Biochemist: Let's start with the surface this binder covers. The target is a GYD domain-containing protein from Rhodospirillales, and the binder is a 90-residue miniprotein. What does the contact face look like?

Structural biologist: Most of it is one target helix, running from P56 to K68. Y57, A61, L64, W65 and L67 offer nonpolar surface, while E60 and K68 add opposite charges. Around it lie S54 and D55 in a loop, K27, E30 and L31 on another helix, and R73 and I74 on a strand. The binder meets this face mainly with its first two helices and the loop between them. Keep in mind that the structures and the changes in binding we discuss are all computed; nobody has measured them.

Biochemist: Here are the two sequences.
Target: MRYILLGKLDPEWAGRQRERVSAAREKAKELGIEIQAVYYTHGPYDFIALISASDPYVVEAFALWYLKKKFGRIEASPALDESAMADAVDRI
Starting binder: NLILIFLDELEEVLDDDDSDYDVIYRAAKFLRNGKYPRIFFKVVYEVFDIDFSDEYSYASDSDLEEFFSGISKEQFKRFIKAFKEEVKNL

Folding the sequences together gives this model.
């Protein structure tokens, strides 16, 4: 299942982005999370990530680990692509 | 048993020496909002002797934050252990 992650970064890691990203990608791999894309944004969030994960518990474990590491805070939402959304609408 | 795997991972996240009240609160809120809210409140009562209901309502996010921000890592681990036991007995 696909999720959109909305992240706010802790300022402590502003000069250590490569180290933070390497640790996060390693943890994601450990949890079986596939990171499909990451975009750094201007606005209420610092990054948006598209991921694939087996279930919401895996996603929450990643988010809690991220928070524990003081990297930042992640809000996760299940995401439907256009074909999945069309299928869901047809079932109404 | 996806929740049991999650609870094991949560215990691992809490194994270092650092106090982290926002991790504890976030995890508690996730469990309260999850598949087993009745177990959540049962275990809160059993472990902490606290009834969050004021008759027939559930605790607010503010009530959870105030309480779970004030407990120790050891107290939260006792909560996780009890939660796991309740899930195993379903």
């Amino acid at each position: 299942m696909r999720y959109i992650l909305l992240g706010k970064l802790d300022p402590e890691w502003a000069g250590r982005q490569r180290e933070r990203v390497s640790a996060a990608r390693e943890k994601a791999k450990e949890l079986g999370i596939e990171i499909q894309a990451v975009y750094y944004t201007h606005g209420p969030y610092d990054f948006i990530a598209l991921i694939s994960a087996s279930d919401p518990y895996v996603v929450e474990a990643f988010a809690l680990w991220y928070l524990k590491k003081k990297f930042g805070r992640i809000e996760a939402s299940p995401a439907l692509d256009e074909s999945a959304m069309a299928d869901a609408v047809d079932r109404i | 048993n996806l929740i049991l795997i999650f609870l094991d991972e949560l215990e691992e996240v809490l194994d270092d020496d650092d106090s982290d009240y926002d991790v504890i609160y976030r995890a508690a809120k996730f469990l309260r909002n999850g598949k087993y809210p009745r177990i959540f409140f049962k275990v809160v009562y059993e472990v902490f002797d606290i009834d969050f209901s004021d008759e027939y309502s559930y605790a607010s996010d503010s009530d959870l934050e105030e309480f779970f921000s004030g407990i120790s890592k050891e107290q939260f681990k006792r909560f996780i252990k009890a939660f796991k036991e309740e899930v195993k007995n379903l």
The starting binder is our first template. Take E9->V, on the binder's first helix. What does E9 do there?

Structural biologist: Its one noted contact is unfavorable on paper: it sits near the target's E30, which is also negative. Even so, the variant comes out behind in the prediction, so the template stays. V9 has no confidently modelled placement against the target. The contacts don't explain the loss, since removing a like charge might have been expected to help.

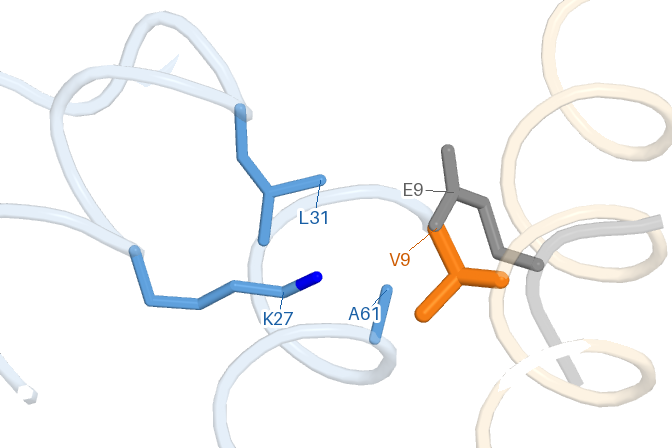
Close-up of E9->V near the target's K27, L31 and A61, with the old side chain in gray, the new one in orange and the target's residues in blue. Only one of the repeated predictions is pictured each time, with dashes for its possible hydrogen bonds; only those that persist from model to model count as bonds in the text.

Biochemist: Next is D20->N, in the loop between the first two helices. That swaps an acid for its neutral amide.

Structural biologist: D20 lies against the target's K68 and forms a salt bridge with K70. With asparagine, predicted binding is weaker, and the template is unchanged. N20 hydrogen-bonds to K68, but the salt bridge to K70 is gone, and so is the one from the binder's D16 to K68. The likely reason is charge: a neutral side chain has less to offer a lysine-rich patch.

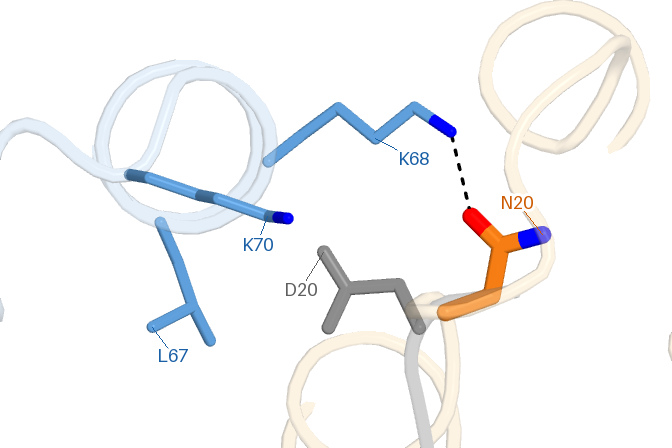
Close-up of D20->N beside the target's L67, K68 and K70.

Biochemist: Now a pair, D20->Y/F30->I. The first replaces that same aspartate; the second is on helix 2.

Structural biologist: You know D20's contacts. F30 packs against the target's Y57 and E60. Together the mutations are expected to reduce affinity by a large margin, and the template stands. Neither new side chain settles into a reliable position in the model. The pair removes a negative charge and an aromatic ring at once, and this variant can't say which matters more.

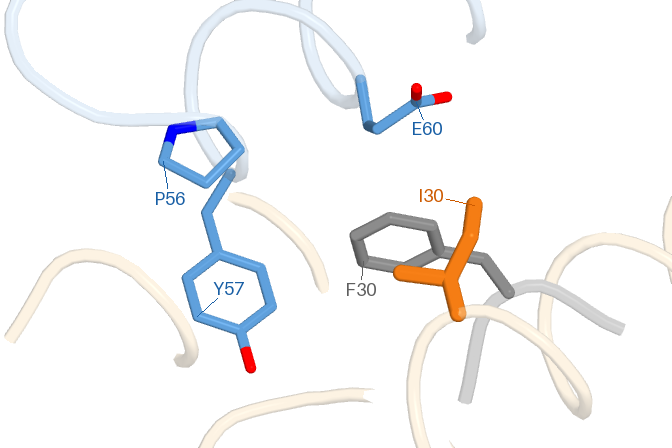
Close-up of F30->I, one of the two mutations, by the target's P56, Y57 and E60.

Biochemist: What about position 30 by itself, with F30->R? An arginine could perhaps reach E60.

Structural biologist: That is a fair thought, as F30 already touches E60 as well as Y57. But the predicted effect is strongly negative, and the template remains as it was. R30 finds no dependable placement, so no salt bridge to E60 can be claimed. The probable cost is the nonpolar aromatic surface that phenylalanine lays against Y57.

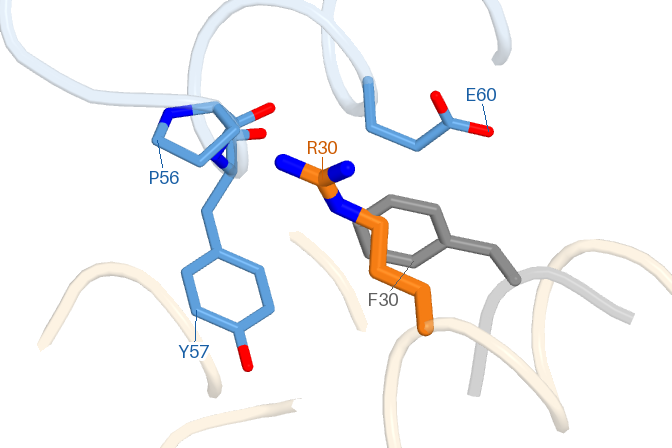
Close-up of F30->R by the target's P56, Y57 and E60.

Biochemist: And F30->Q, which is polar but uncharged?

Structural biologist: It replaces the same contacts with Y57 and E60. This variant also falls far behind the template in the prediction, and it isn't carried forward. Q30 has no trustworthy modelled position either. Having no charge doesn't rescue it, which fits the idea that a polar chain is a poor stand-in for the ring.

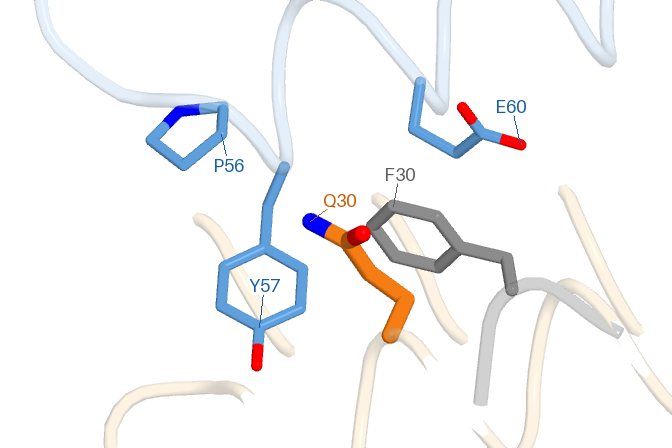
Close-up of F30->Q by the target's P56, Y57 and E60.

Biochemist: Another pair: F6->L/R26->A. One is on helix 1, the other on helix 2.

Structural biologist: F6 packs against the target's Y57, E60, A61 and L64. R26 does several jobs: a salt bridge with E60, packing on L64 and L67, and a side-chain hydrogen bond to the backbone of I74. Predicted binding is much weaker for the double variant, so we keep the template. Neither L6 nor A26 is placed with confidence. Alanine has no charge and little bulk, so it can't replace the arginine's contacts, but the pair doesn't show how the loss divides between the two positions.

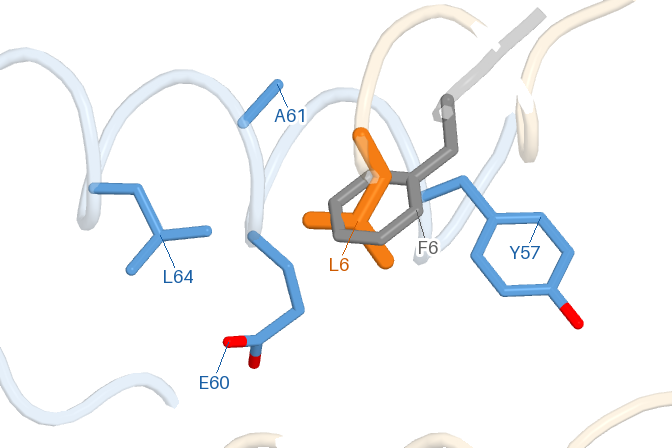
Close-up of F6->L, one of the two mutations, by the target's Y57, E60, A61 and L64.

Biochemist: V13->D, near the end of helix 1. What is valine touching?

Structural biologist: The target's K68, which it packs against.

Biochemist: Then an aspartate might pair with that lysine.

Structural biologist: On charge alone, yes. Yet the variant comes out far behind in the prediction, and the template holds. D13 has no confident pose in which to form that pair. Perhaps the site needs nonpolar surface more than another acid, given that D16 already forms a salt bridge with K68.

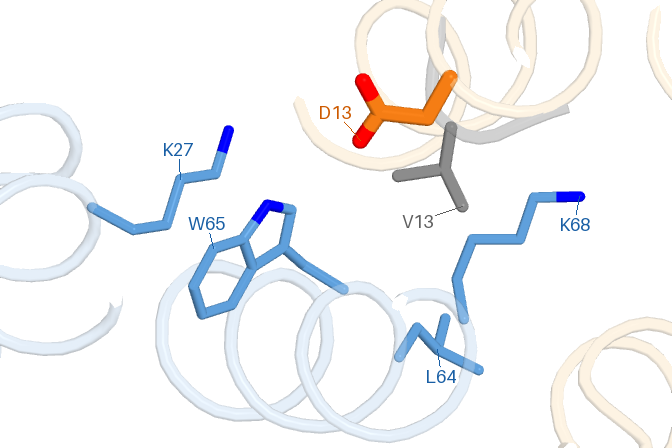
Close-up of V13->D, laid onto the earlier design's pose, by the target's K27, L64, W65 and K68.

Biochemist: Let's go to the start of helix 1, with L2->Y.

Structural biologist: L2 packs on the target's D55 and Y57. With tyrosine, the variant comes out ahead in the prediction, and it becomes the new template. Y2 keeps both contacts and adds S54 and V58. Elsewhere, E9 now forms a salt bridge with the target's K27 and packs on L31 and A61, while R26 loses its packing on L67. A larger aromatic side chain can cover more surface, which probably helps.

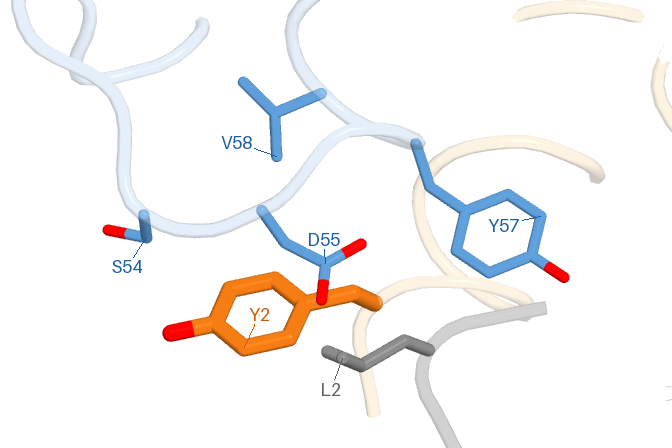
Close-up of L2->Y by the target's S54, D55, Y57 and V58.

Biochemist: With Y2 in place, let's return to F30->I, this time without a partner.

Structural biologist: In this template F30 packs on P56 as well as Y57 and E60. The mutation is still expected to reduce affinity sharply, and Y2's template carries on. This time I30 is placed, and it keeps Y57 and E60 but not P56. E9 also loses L31, and A27 loses L64. Isoleucine is nonpolar, so greasiness alone doesn't seem to be enough; the aromatic ring is the feature that isoleucine, arginine and glutamine all lack.

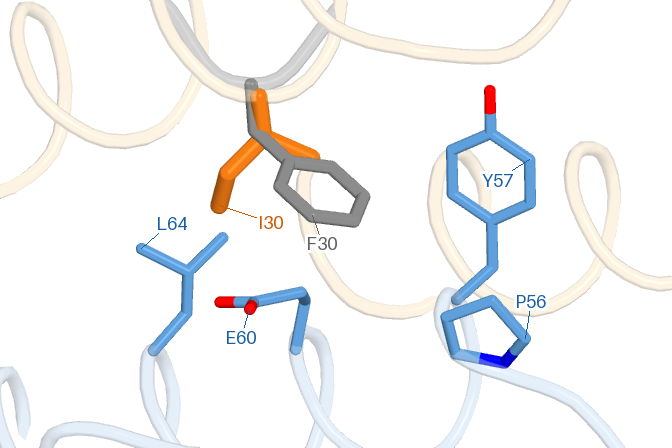
Close-up of F30->I by the target's P56, Y57, E60 and L64.

Biochemist: E9 has gained contacts since we first looked at it. What happens with E9->R?

Structural biologist: E9 now has its salt bridge with K27 and its packing on L31 and A61, though it is still near the like-charged E30. Reversing its charge gives much weaker predicted binding, so the template doesn't change. R9 has no reliable modelled pose. Arginine could in principle attract E30, but it would also bring a positive charge toward K27, and that repulsion is a plausible part of the cost.

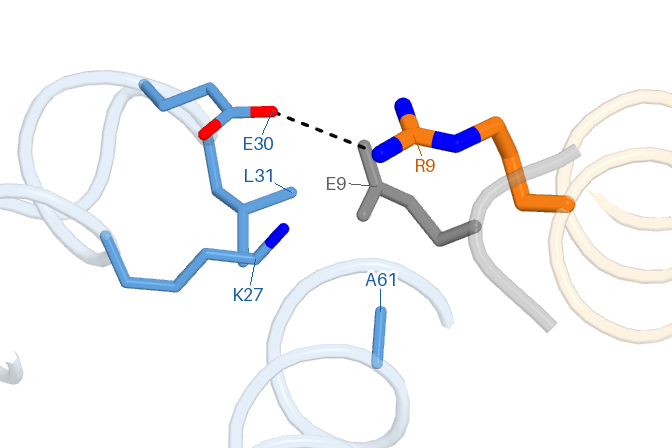
Close-up of E9->R by the target's K27, E30, L31 and A61.

Biochemist: Now R26->V on its own.

Structural biologist: In the current template R26 holds its salt bridge with E60, its packing on L64 and its side-chain hydrogen bond to the backbone of I74. The predicted effect of valine is negative, and large. The template is kept. V26 isn't confidently placed, and a short nonpolar side chain can make neither the salt bridge nor the hydrogen bond. That loss is the likely reason.

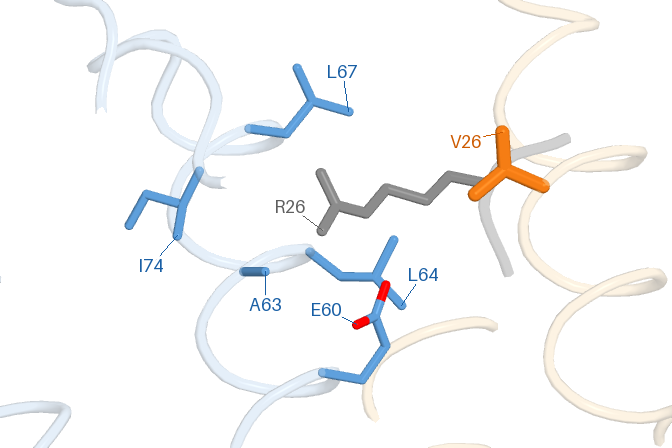
Close-up of R26->V by the target's E60, A63, L64, L67 and I74.

Biochemist: A pair again: N1->S/D22->E. Does either residue touch the target?

Structural biologist: N1 has no steady contact. D22, at the start of helix 2, forms a salt bridge with the target's R73. Together the two mutations are expected to enhance affinity, and both enter the template. E22 keeps the salt bridge and also packs on L67, whereas S1 still touches nothing steadily. The binder's K35 loses a salt bridge with D55, and E12 is no longer near E30. Glutamate keeps the acid on a longer side chain, which may explain the extra packing, but the two mutations weren't separated, so the credit stays shared.

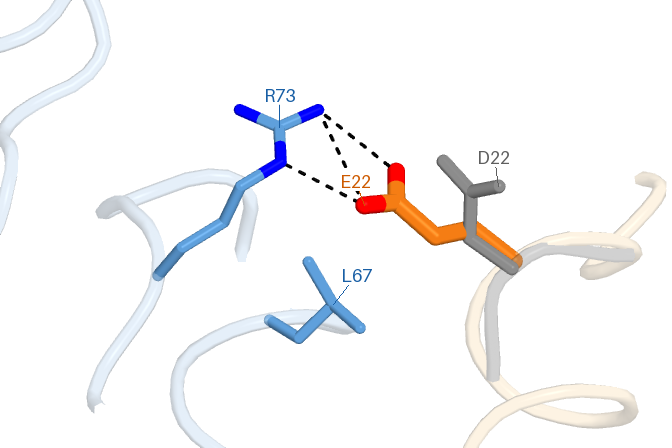
Close-up of D22->E, one of the two mutations, by the target's L67 and R73.

Biochemist: Back to position 13, with V13->L.

Structural biologist: Here V13 packs on the target's W65 and K68. Leucine brings stronger predicted binding, and the variant becomes the template. L13 retains those two contacts and adds L64, and nearby D18 gains a salt bridge with K68. A slightly larger nonpolar side chain probably fills this site better, in keeping with the poor showing of aspartate.

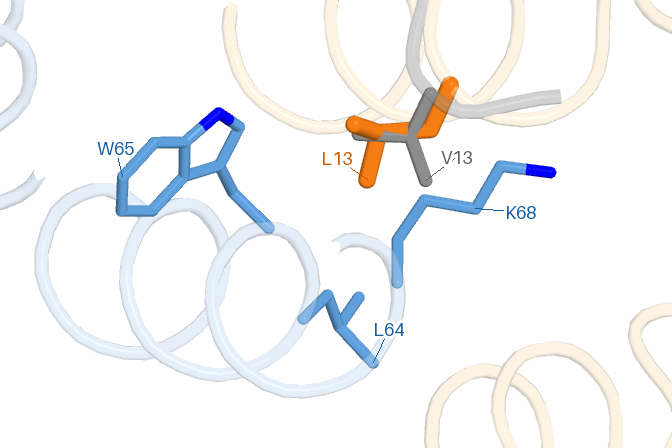
Close-up of V13->L by the target's L64, W65 and K68.

Biochemist: How about Y2->G, which strips the side chain from the tyrosine we adopted?

Structural biologist: Y2 hydrogen-bonds to S54 and packs on S54, D55, Y57 and V58. Surprisingly, the prediction hardly moves: the variant is about level with the template, which we keep. G2 makes only slight contact with D55, Y57 and V58. I5 picks up V58, while F30 loses P56. The new contact from I5 may compensate in part, but the contacts don't fully explain why so much can be removed at so little predicted cost.

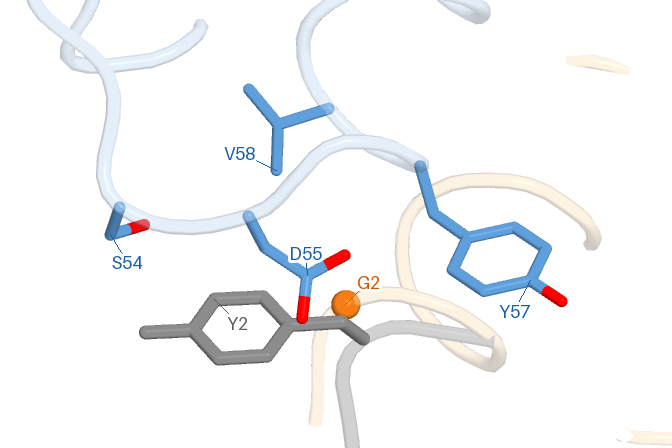
Close-up of Y2->G by the target's S54, D55, Y57 and V58.

Biochemist: And Y2->G/F6->M, which adds a change at the phenylalanine on helix 1?

Structural biologist: Y2's contacts are as before, and F6 packs on Y57, E60, A61 and L64. This double variant is also predicted to bind about as well as the template, so nothing is carried forward. M6 touches the same four target residues, and the backbone of G2 hydrogen-bonds to D55. Methionine is nonpolar and fairly large, which probably lets it stand in for phenylalanine here.

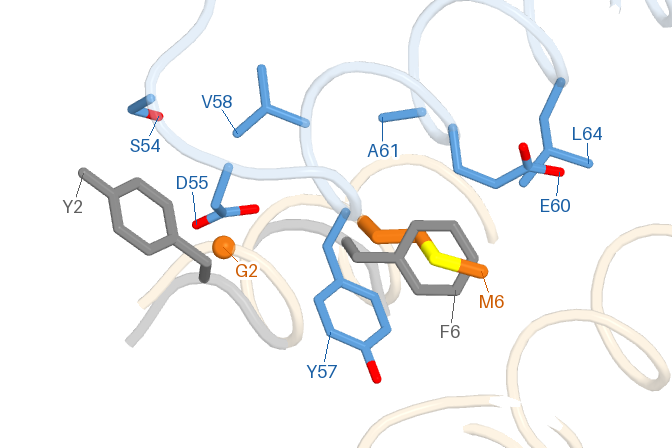
Close-up of Y2->G/F6->M by the target's S54, D55, Y57, V58, E60, A61 and L64.

Biochemist: G34->W puts a big aromatic in the loop after helix 2. What is the glycine doing?

Structural biologist: Very little; it only grazes the target's Y57. The tryptophan variant comes out behind in the prediction, and the template stays. W34 does pack on Y57 and hydrogen-bonds to it. Meanwhile Y2 loses S54 and V58, and E9 loses its salt bridge with K27. The bulk may disturb neighboring contacts, but since removing Y2's side chain costs almost nothing, those losses are only a partial explanation.

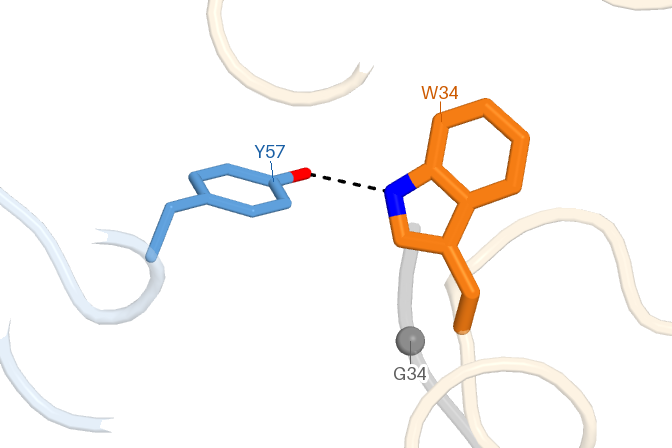
Close-up of G34->W by the target's Y57.

Biochemist: G70->K is on helix 4. Is that anywhere near the target?

Structural biologist: No, G70 has no steady contact with it. Predicted affinity is essentially unchanged, and the template is retained. K70 doesn't reach the target either, so a flat result is unsurprising.

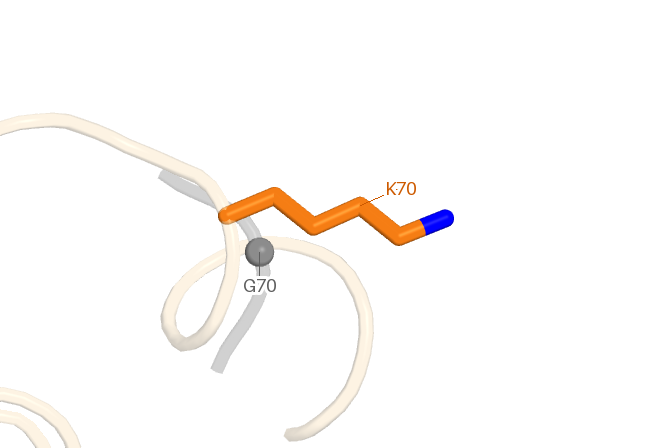
Close-up of G70->K, with no target residue close enough to be drawn.

Biochemist: Let's try E9->V/D15->K. Valine returns at position 9, with a charge reversal in the loop.

Structural biologist: E9 has the K27 salt bridge, the packing on L31 and A61, and the nearby E30. D15 has no steady contact. The pair makes no real difference to predicted binding, and the template remains. V9 keeps only A61, and K15 touches nothing steadily. Losing the salt bridge while also losing the like charge near E30 might roughly cancel out, though D15->K could be contributing too.

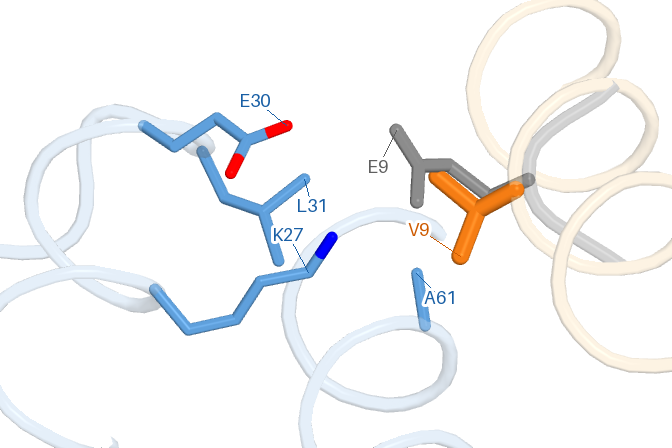
Close-up of E9->V, one of the two mutations, by the target's K27, E30, L31 and A61.

Biochemist: And E9->V/N33->R, with the second change near the end of helix 2?

Structural biologist: E9's contacts are the same as before, and N33 has no steady contact. Again the variant is predicted to be on a par with the template, which is kept. V9 still packs on A61, and R33 makes no steady contact. Valine at 9 looks tolerable in this template, though in both cases it came with a partner.

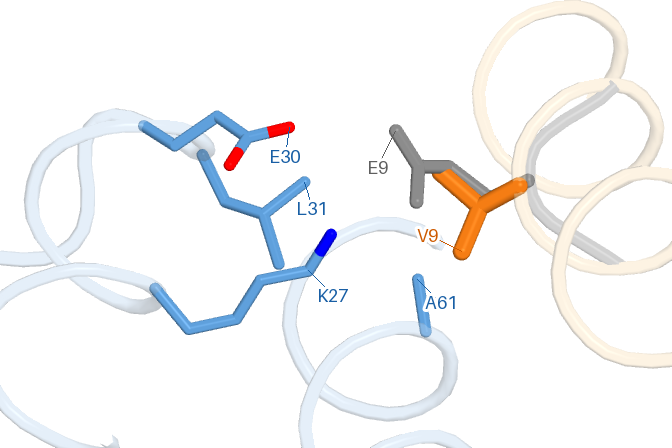
Close-up of E9->V, one of the two mutations, by the target's K27, E30, L31 and A61.

Biochemist: So which design is the overall best?

Structural biologist: The template carrying L2->Y, N1->S/D22->E and V13->L. Its predicted advantage over the starting binder is large.
Best design: SYILIFLDELEELLDDDDSDYEVIYRAAKFLRNGKYPRIFFKVVYEVFDIDFSDEYSYASDSDLEEFFSGISKEQFKRFIKAFKEEVKNL

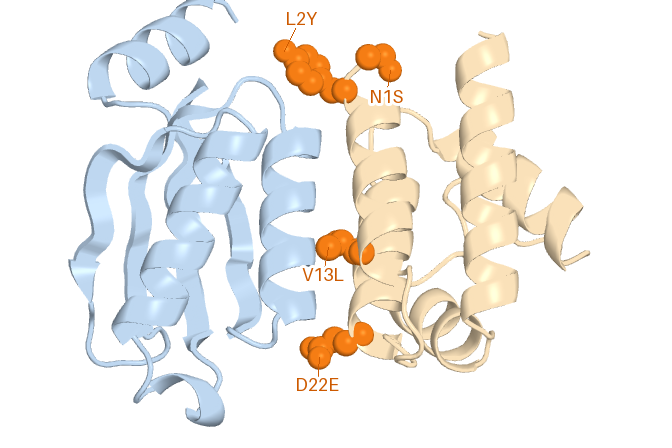
The whole final complex, with the target in pale blue, the binder in pale orange, and the side chains that differ from the start as orange spheres.

Biochemist: What does this target want from a binder, then?

Structural biologist: The predictions favor an aromatic side chain at position 30, against P56, Y57 and E60. Isoleucine, arginine and glutamine all fall far short. They also favor arginine at 26, where it can pair with E60, pack on L64 and reach the backbone of I74. Valine alone is costly there, and alanine fails alongside F6->L.

Position 13 wants a nonpolar side chain against L64, W65 and K68: leucine is better than valine, and aspartate is poor.

Biochemist: And the charged positions?

Structural biologist: Keep acids facing the target's basic residues. Aspartate at 20 suits the K68 and K70 patch better than asparagine does, and D16 and D18 also pair with K68 in the best design, though neither was varied. At 22, glutamate meets R73 and L67, but its benefit was seen only together with N1->S. Avoid arginine at 9, near K27. Valine there was worse in the starting binder but about neutral later, with partners, so the need for glutamate depends on context.

Biochemist: Which positions are less certain?

Structural biologist: Tyrosine at 2 improved on leucine, yet glycine later did about as well, so its lasting value is unclear. At 6, large nonpolar side chains look suitable: methionine held level with phenylalanine, though alongside Y2->G, and leucine was tried only with the loss of R26. Avoid tryptophan at 34; a new contact with Y57 didn't make up for whatever it cost. And expect little from positions that don't touch the target, such as 70.